# Swapping side chains in a nanobody against an HPt domain

## The starting design

The starting design was a nanobody seated against a mostly helical face of an HPt domain-containing protein from unclassified Bacteroidota. The structures and binding effects described here, however plausible, were computed and not measured.

Target sequence: METETKHINLSYLSQISGGSKDFELEMMQMFIDQIPDAITNLGIAVDSKDWDRVRAISHKAKSSVGIFGMNEIKDNLFFIEKNAKELSNLDEIKTVFDKTKKLIDEAMEELKNQINS

Starting nanobody: QVQLQESGGGLVQPGGSLRLSCAASGDVRSINLMGWYRQSPGKQRELVATITRDGATLHVYSVKGRFTISRENAKNAWYLQMNSLKPEDTGVYYCHAVLSSREHSWGQGTQVTVSS

Folding the sequences together gives this model.
Amino acid sequence: METETKHINLSYLSQISGGSKDFELEMMQMFIDQIPDAITNLGIAVDSKDWDRVRAISHKAKSSVGIFGMNEIKDNLFFIEKNAKELSNLDEIKTVFDKTKKLIDEAMEELKNQINS
Amino acid sequence: QVQLQESGGGLVQPGGSLRLSCAASGDVRSINLMGWYRQSPGKQRELVATITRDGATLHVYSVKGRFTISRENAKNAWYLQMNSLKPEDTGVYYCHAVLSSREHSWGQGTQVTVSS
């Protein structure tokens, strides 16, 4: 597959960075450094059925992925956040989390490629 | 035009905490993004944390789990809560804003010194 970006869209980042490429790259690197722990902790919270913690972590991660235009990932995190808050569709949260973790790994590779190009 | 004023720096022992504040005045509704930078002795200024208009936050790896950027919209104020401070966190901390006009605005800086 030759597509450069499947999961990310950097137009919003370019807009809010005020045209500073160095600033954009620093923000990408901060996300790459930050997101693995967030996803690990979200997974632990899902596995322990700590729904308040699931809601809190997914809420914060949802905002962060939005910076990089990760729309499918953002929608999945919103599903997790909403259902953890409402205590609904709890059986589906693990399935959506597992899918989302894979998508985040792929998006991280896309960001790393942007940093190295 | 936006004016930024930092406060809350000081001398603290390793392991201690400080809360930096950044007060914004002027055309504050034009702020798309706020950040904190620091300049350690002999080093270039580096981005430490940033927060977007809709509340998304990012932190540099070296402060992960120790620093938290936040905002208080009612006061046009942004904060950097710094916990578990280390001597390598010593430096001048600057508040930074990116405006909808793409203009960048900077505060004058506040000194943080972490020393026993």
């Amino acid at each position: 597959m030759e597509t450069e970006t499947k999961h990310i869209n950097l137009s919003y980042l370019s807009q809010i960075s005020g045209g500073s490429k160095d600033f954009e790259l620093e923000m990408m690197q901060m996300f790459i450094d930050q997101i693995p722990d967030a996803i690990t902790n979200l997974g632990i919270a899902v596995d322990s059925k700590d729904w308040d913690r699931v809601r809190a972590i997914s809420h914060k991660a949802k905002s962060s992925v939005g910076i990089f235009g990760m729309n499918e990932i953002k929608d999945n995190l919103f599903f997790i956040e909403k259902n953890a808050k409402e205590l609904s569709n709890l059986d589906e949260i693990k399935t959506v989390f597992d899918k989302t973790k894979k998508l985040i790994d792929e998006a991280m590779e896309e960001l790393k490629n942007q940093i190295n190009s | 035009q936006v004016q930024l004023q930092e406060s809350g720096g000081g001398l603290v022992q390793p392991g201690g905490s400080l809360r930096l504040s950044c007060a914004a005045s002027g055309d504050v509704r034009s702020i798309n993004l706020m950040g904190w930078y620091r300049q350690s002795p002999g080093k270039q200024r580096e981005l430490v944390a940033t927060i977007t208009r809709d509340g998304a936050t990012l932190h540099v790896y070296s402060v992960k789990g120790r620093f938290t950027i936040s905002r208080e919209n009612a006061k046009n104020a942004w904060y950097l809560q710094m916990n578990s401070l280390k001597p390598e966190d010593t430096g001048v901390y600057y508040c930074h804003a990116v405006l909808s006009s793409r203009e960048h605005s900077w505060g004058q800086g506040t000194q943080v010194t972490v020393s026993s």

Residues are numbered sequentially along each chain, not by an antibody scheme.

The binder's Leu58, in CDR2, lay against a hydrophobic patch formed by target Met27, Met30, Phe31, Ile67 and Phe68. Binder Leu33, Tyr37, Leu47 and His96 gathered around target Phe23, while CDR3 reached target Ser17 and Gly18. Among the polar links, the backbone of binder Thr57 and His59 hydrogen-bonded to target Gln34, and binder Lys64 formed a salt bridge with target Asp37.

Each trial was made on, and compared with, the current lead, meaning the best design so far.

## Trial 1: His59Asn

This swap put a small amide in place of CDR2's His59, whose backbone bonded to target Gln34. After His59Asn, the binder was predicted to bind more loosely, and the swap was dropped. The backbone bond survived, so the contacts did not explain the loss.

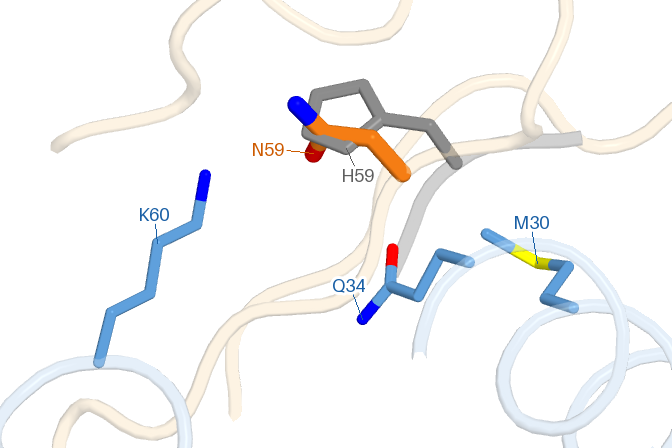
His59Asn near target Met30, Gln34 and Lys60, with the old side chain gray, the new one orange and target residues blue. In every panel, a dashed line is a polar contact in that particular model; only those that persist from model to model count as bonds in the text.

## Trial 2: Leu58Ile

Binder Leu58, which covered the hydrophobic patch around target Phe31, became its isomer. The swap probably left the binder far less tightly bound, according to the prediction. No reliable pose emerged. Isoleucine branches closer to the backbone, which suggested that shape mattered here as well as hydrophobicity.

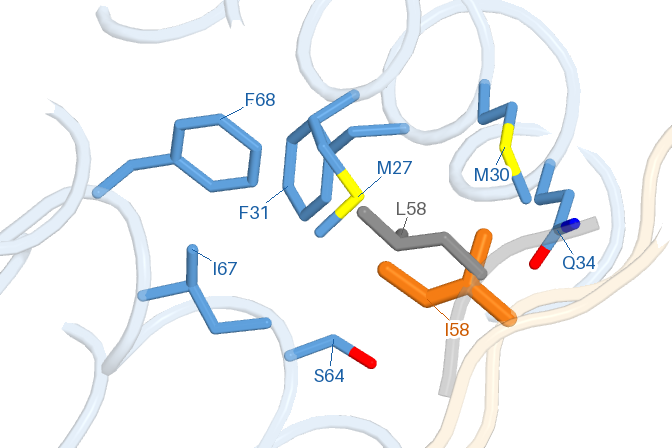
Leu58Ile among target Met27, Met30, Phe31, Ile67 and Phe68.

## Trial 3: Thr50Met and His59Leu

In CDR2, Thr50 rested on target Met27, and His59 made its backbone bond to target Gln34. The doubly swapped variant was a weaker predicted binder than the current lead. Both contacts persisted, but binder Leu58, Tyr61 and Lys64 lost their packing against target Phe68, Asp33 and Asp37, respectively. Either swap may have nudged the binder out of its seat.

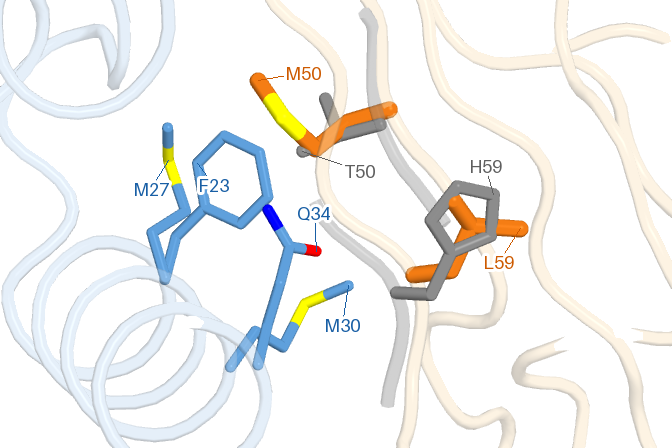
Thr50Met and His59Leu with target Phe23, Met27, Met30 and Gln34.

## Trial 4: Leu33Phe and Arg102Gln

CDR1's Leu33 touched target Ile16, Phe23 and Met27, while CDR3's Arg102 leaned on target Gly18. In terms of predicted binding, these swaps made the binder far inferior to the current lead. It could not be placed with confidence. The phenyl ring may have crowded the leucine's site, though neither swap was tested alone.

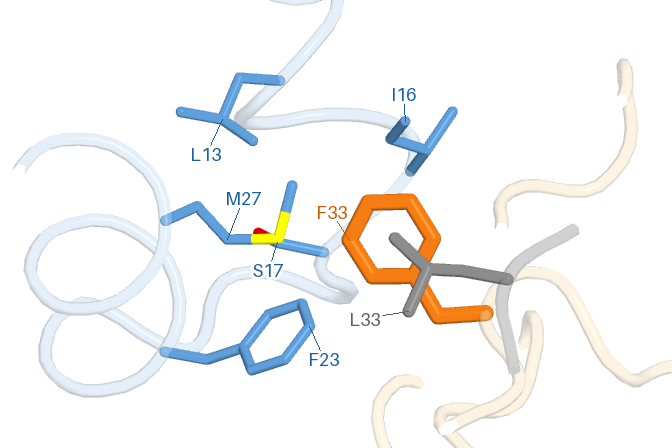
Leu33Phe beside target Ile16, Phe23 and Met27.

## Trial 5: Asn32Met and Arg102Gly

Asn32 in CDR1 only grazed target Ile16, and binder Arg102 lay against target Gly18. The binder with both swaps was a stronger predicted hit and became the current lead.

Binder Met32 settled against target Gln15 and Ile16, Gly102 scarcely reached target Gly18, and binder His104 gained contact with target Phe23. Methionine's flexible, nonpolar chain may have covered target Ile16 better, or glycine may have let CDR3 relax, but the two effects could not be separated.

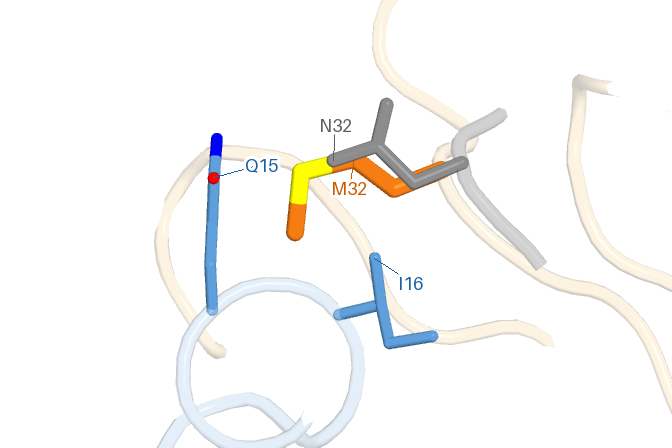
Asn32Met beside target Gln15 and Ile16.

## Trial 6: Met32Asn and Ala56Gly

Binder Met32, which touched target Gln15 and Ile16, reverted to asparagine, and CDR2's Ala56, against target Ser63 and Ile67, lost its methyl group. The bottom line was much poorer predicted binding. Asn32 still met target Ile16, but Gly56 merely brushed target Ser63. Lost packing or a floppier CDR2 may have outweighed a new backbone bond from binder Thr57 to target Ser64.

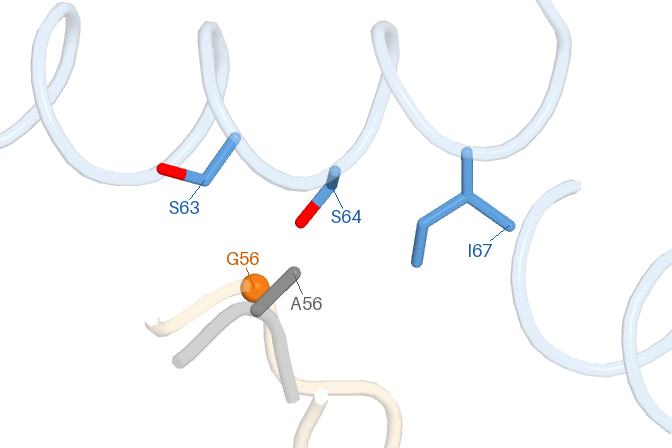
Ala56Gly near target Ser63, Ser64 and Ile67.

## Trial 7: Met32Ala and Leu58Ser

These swaps shortened binder Met32, beside target Gln15 and Ile16, and binder Leu58, on the hydrophobic patch. Afterward, the binder was expected to bind far more loosely. It adopted another pose, with Ala32 on target Phe23 and Ser58 hydrogen-bonded to the backbone of target Gln15. A small, polar serine probably could not anchor CDR2 on the patch.

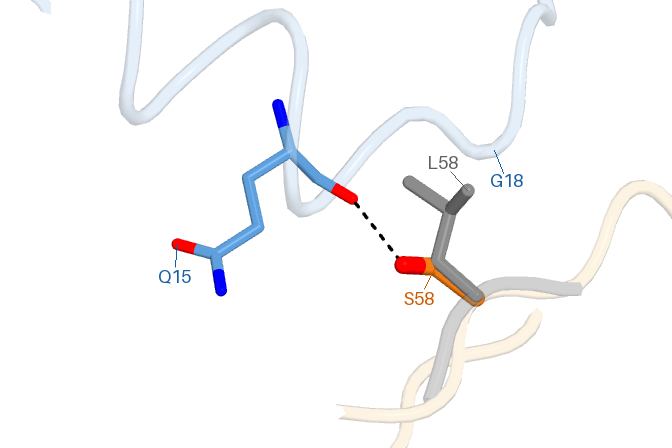
Leu58Ser with target Gln15 and Gly18, the old binder laid onto the new pose.

## Trial 8: Met32Ile and Thr50Trp

Binder Met32 contacted target Gln15 and Ile16, while Thr50 in this lead just skimmed target Phe23, Met27 and Met30. As modelled, the pair probably left the binder holding the target much less tightly. No dependable pose was found, possibly because tryptophan was too large for the gap over position 50.

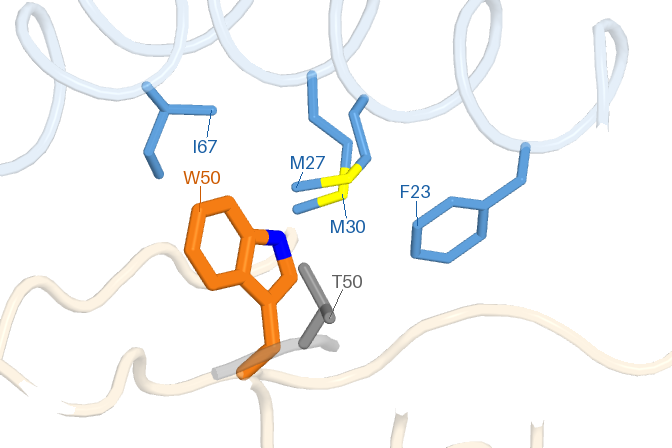
Thr50Trp among target Phe23, Met27, Met30 and Ile67.

## Trial 9: Asp54Ser and Val98Leu

CDR2's Asp54 had a glancing contact with target Tyr12, and CDR3's Val98 sat against target Ile16, Ser17 and Phe23. This variant was computed to be a far weaker binder than the current lead. The pose changed, taking Leu98 to target Met27 and Ile67 and leaving Ser54 without a lasting partner. The longer leucine may not have fitted valine's niche.

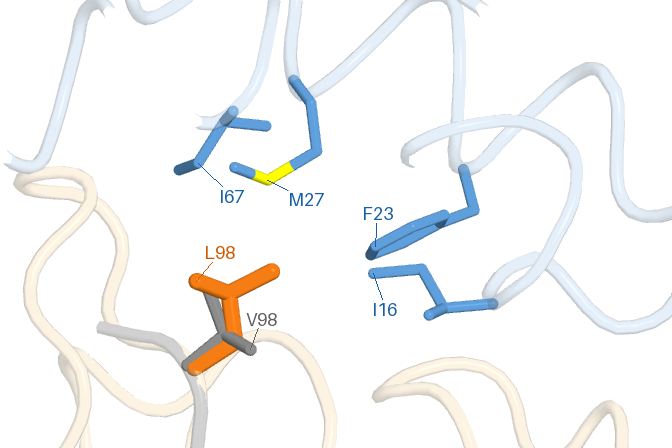
Val98Leu with target Ile16, Phe23, Met27 and Ile67, the old binder laid onto the new pose.

## Trial 10: Thr52Ala

This swap trimmed CDR2's Thr52, which rested on target Ile67. For binding the target, it made the design far inferior to the current lead in the prediction, and the pose became uncertain. Threonine's methyl and hydroxyl groups may have supplied packing and helped shape the loop.

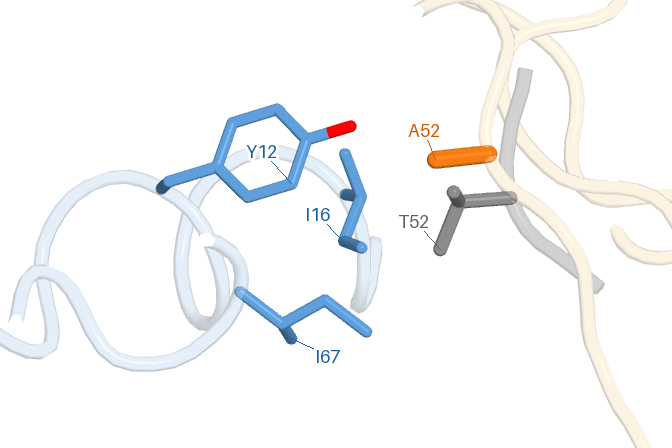
Thr52Ala near target Tyr12, Ile16 and Ile67.

## Trial 11: His59Trp and Gly102Leu

Larger side chains replaced binder His59, backbone-bonded to target Gln34, and Gly102, at the fringe of target Gly18. The resulting binder was a weaker predicted hit than the current lead. It sat differently, with Trp59 making no consistent contact and Leu102 on target Met27, Met30, Phe31, Ser64 and Ile67. The new leucine may have competed with binder Leu58 for that patch.

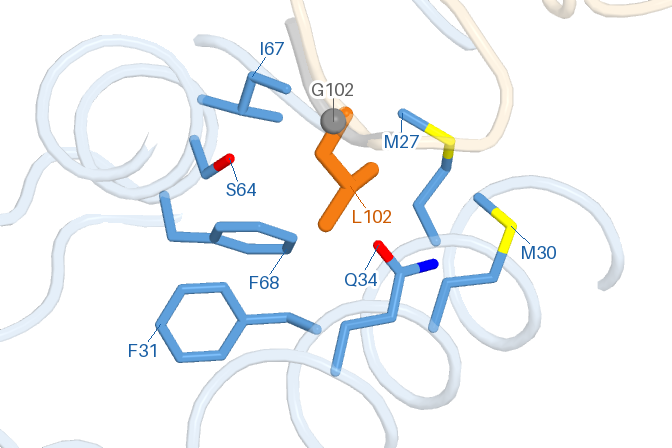
Gly102Leu with target Met27, Met30, Phe31 and Ile67, the old binder laid onto the new pose.

## Trial 12: Ala56Ser and Val98Met

Binder Ala56 touched target Ser63 and Ile67, and binder Val98 touched target Ile16, Ser17 and Phe23. The bottom line on these swaps was a large drop in predicted binding. With no trustworthy pose, the cause stayed open: either a hydroxyl beside target Ile67 or a long chain in valine's place could have interfered.

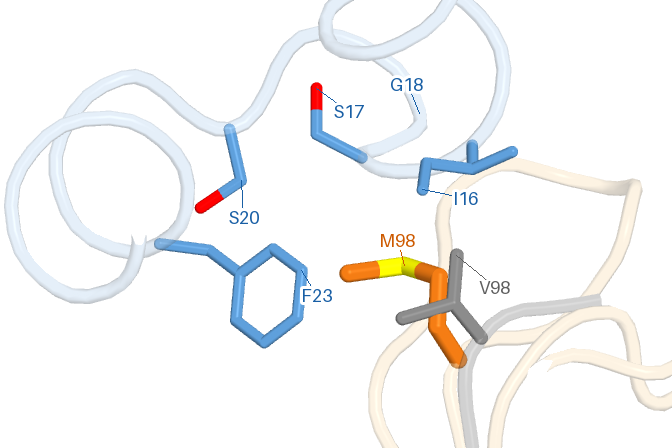
Val98Met beside target Ile16, Ser17 and Phe23.

## Trial 13: Leu33Phe and Asp54Gly

Binder Leu33 nestled among target Ile16, Phe23 and Met27, while Asp54 hardly reached target Tyr12. After both swaps, the modelled binder likely bound far more loosely. Its placement was unresolved, as in the earlier Leu33Phe pairing, adding to the suspicion that the ring was too bulky.

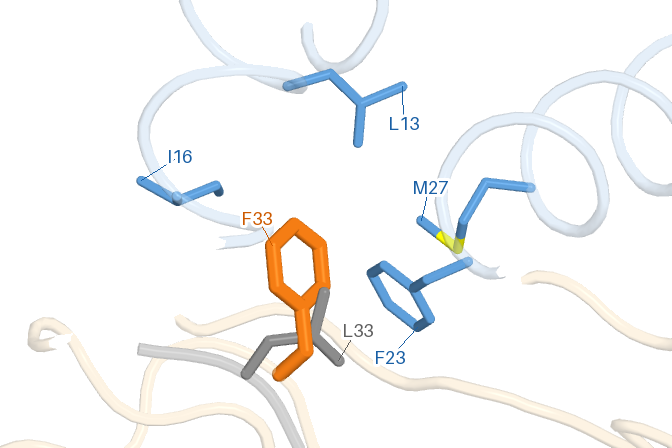
Leu33Phe with target Leu13, Ile16, Phe23 and Met27.

## Trial 14: His59Tyr

Tyrosine replaced binder His59, whose backbone bonded to target Gln34. By the prediction, this probably left the binder gripping more tightly, and the swap joined Met32 and Gly102 in the current lead.

The backbone bond remained and binder Lys64 lost its packing against target Asp37, so the contacts did not account for the gain. A single aromatic ring may suit this position, since variants with asparagine, leucine or tryptophan fared worse, although the last two carried other swaps.

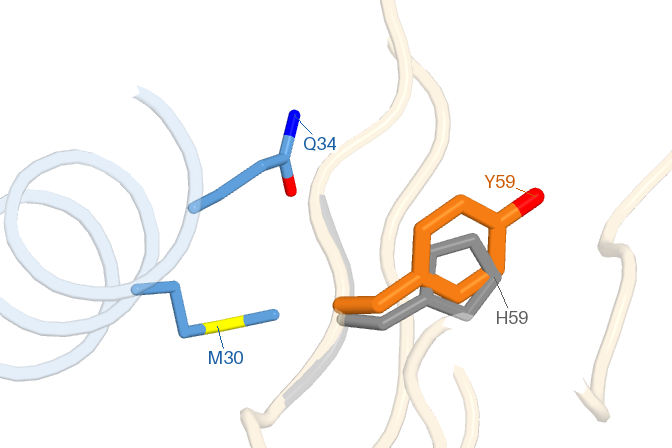
His59Tyr beside target Met30 and Gln34.

## Trial 15: His96Arg and Gly102Phe

In CDR3, His96 lay against target Phe23 and Gly102 grazed target Gly18. The variant with both swaps was a much weaker predicted binder than the current lead. It had no well-defined pose. A long, charged arginine may have disturbed the cluster around target Phe23, or phenylalanine may have distorted the loop.

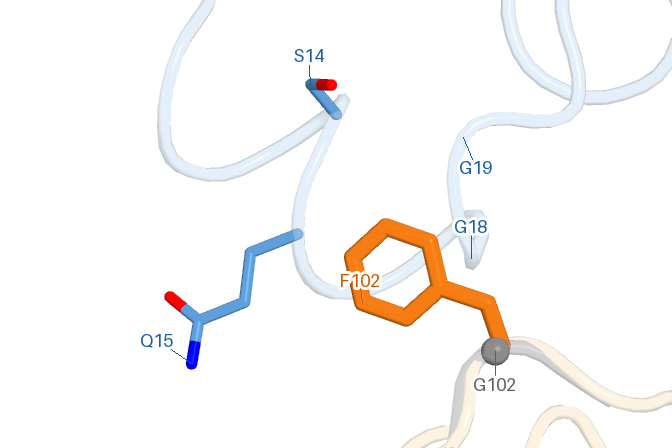
Gly102Phe near target Ser14, Gln15, Gly18 and Gly19, the variant laid onto the earlier design's pose.

## Trial 16: Leu33Ile and Thr50Val

Binder Leu33 contacted target Ile16, Phe23 and Met27, and Thr50 lightly met target Phe23, Met27 and Met30. In terms of computed binding, the pair made the binder superior to the current lead, and both swaps were kept.

Ile33 retained leucine's partners and Val50 pressed against target Phe23, while binder Tyr37 and His104 lost their packing there. Valine replaces threonine's hydroxyl with a methyl at nearly the same size, which plausibly suited this nonpolar surface, though either swap could have driven the gain.

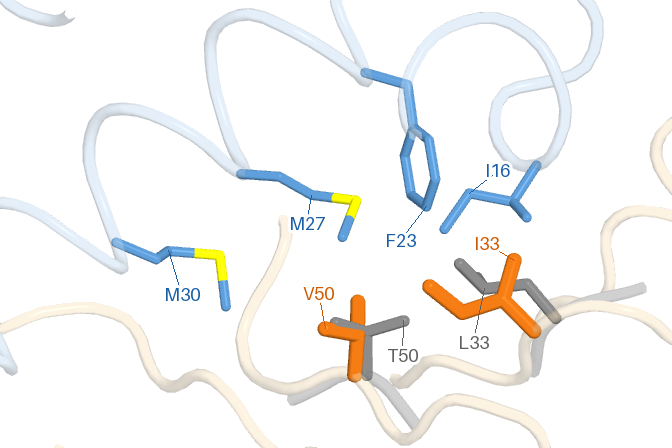
Leu33Ile and Thr50Val with target Ile16, Phe23, Met27 and Met30.

## Trial 17: Ala56Leu

This swap enlarged binder Ala56, which sat against target Ser63 and Ile67. The binder with Ala56Leu was a weaker predicted hit than the current lead.

Leu56 reached target Tyr12, Gly66 and Ile67, and binder Thr52 gained contacts with target Tyr12 and Ile16. However, binder Val50 parted from target Phe23, Leu58 from target Ile67, and Tyr59 from target Gln34. The added bulk seemingly levered CDR2 away from more useful contacts.

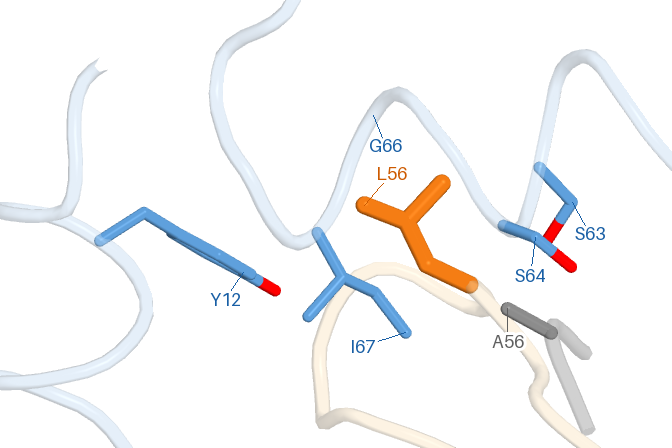
Ala56Leu near target Tyr12, Ser63, Gly66 and Ile67.

## The final design

The best design came from trial 16 and carried Asn32Met, Leu33Ile, Thr50Val, His59Tyr and Arg102Gly. It had a confidently modelled interface and was predicted to bind far better than the start.

Final nanobody: QVQLQESGGGLVQPGGSLRLSCAASGDVRSIMIMGWYRQSPGKQRELVAVITRDGATLYVYSVKGRFTISRENAKNAWYLQMNSLKPEDTGVYYCHAVLSSGEHSWGQGTQVTVSS

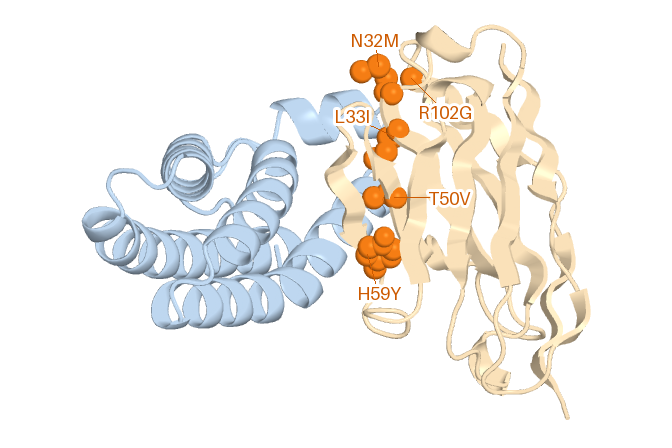
The final complex, with the target pale blue, the binder pale orange and side chains that differ from the start as orange spheres.

## What this target wants from a binder

The predictions favored closely fitted, nonpolar side chains at the center of the interface: binder Leu58 on the patch around target Phe31, and binder Ile33, Val50 and Val98 around target Phe23, alongside Leu47 and His96. Next to target Ile67, they favored threonine at binder position 52 and alanine at 56.

Toward the edges, they preferred tyrosine at binder position 59, and methionine at 32 paired with glycine at 102. The best design also kept the backbone bonds to target Gln34 and the salt bridge to target Asp37.

Single swaps argued against changing the branching of binder Leu58, trimming Thr52 or enlarging Ala56. Paired swaps warned, less conclusively, against bulky residues at binder positions 33, 50 and 98, arginine at 96 and large hydrophobic residues at 102. In the center, the predictions favored preserving size and fit over adding bulk.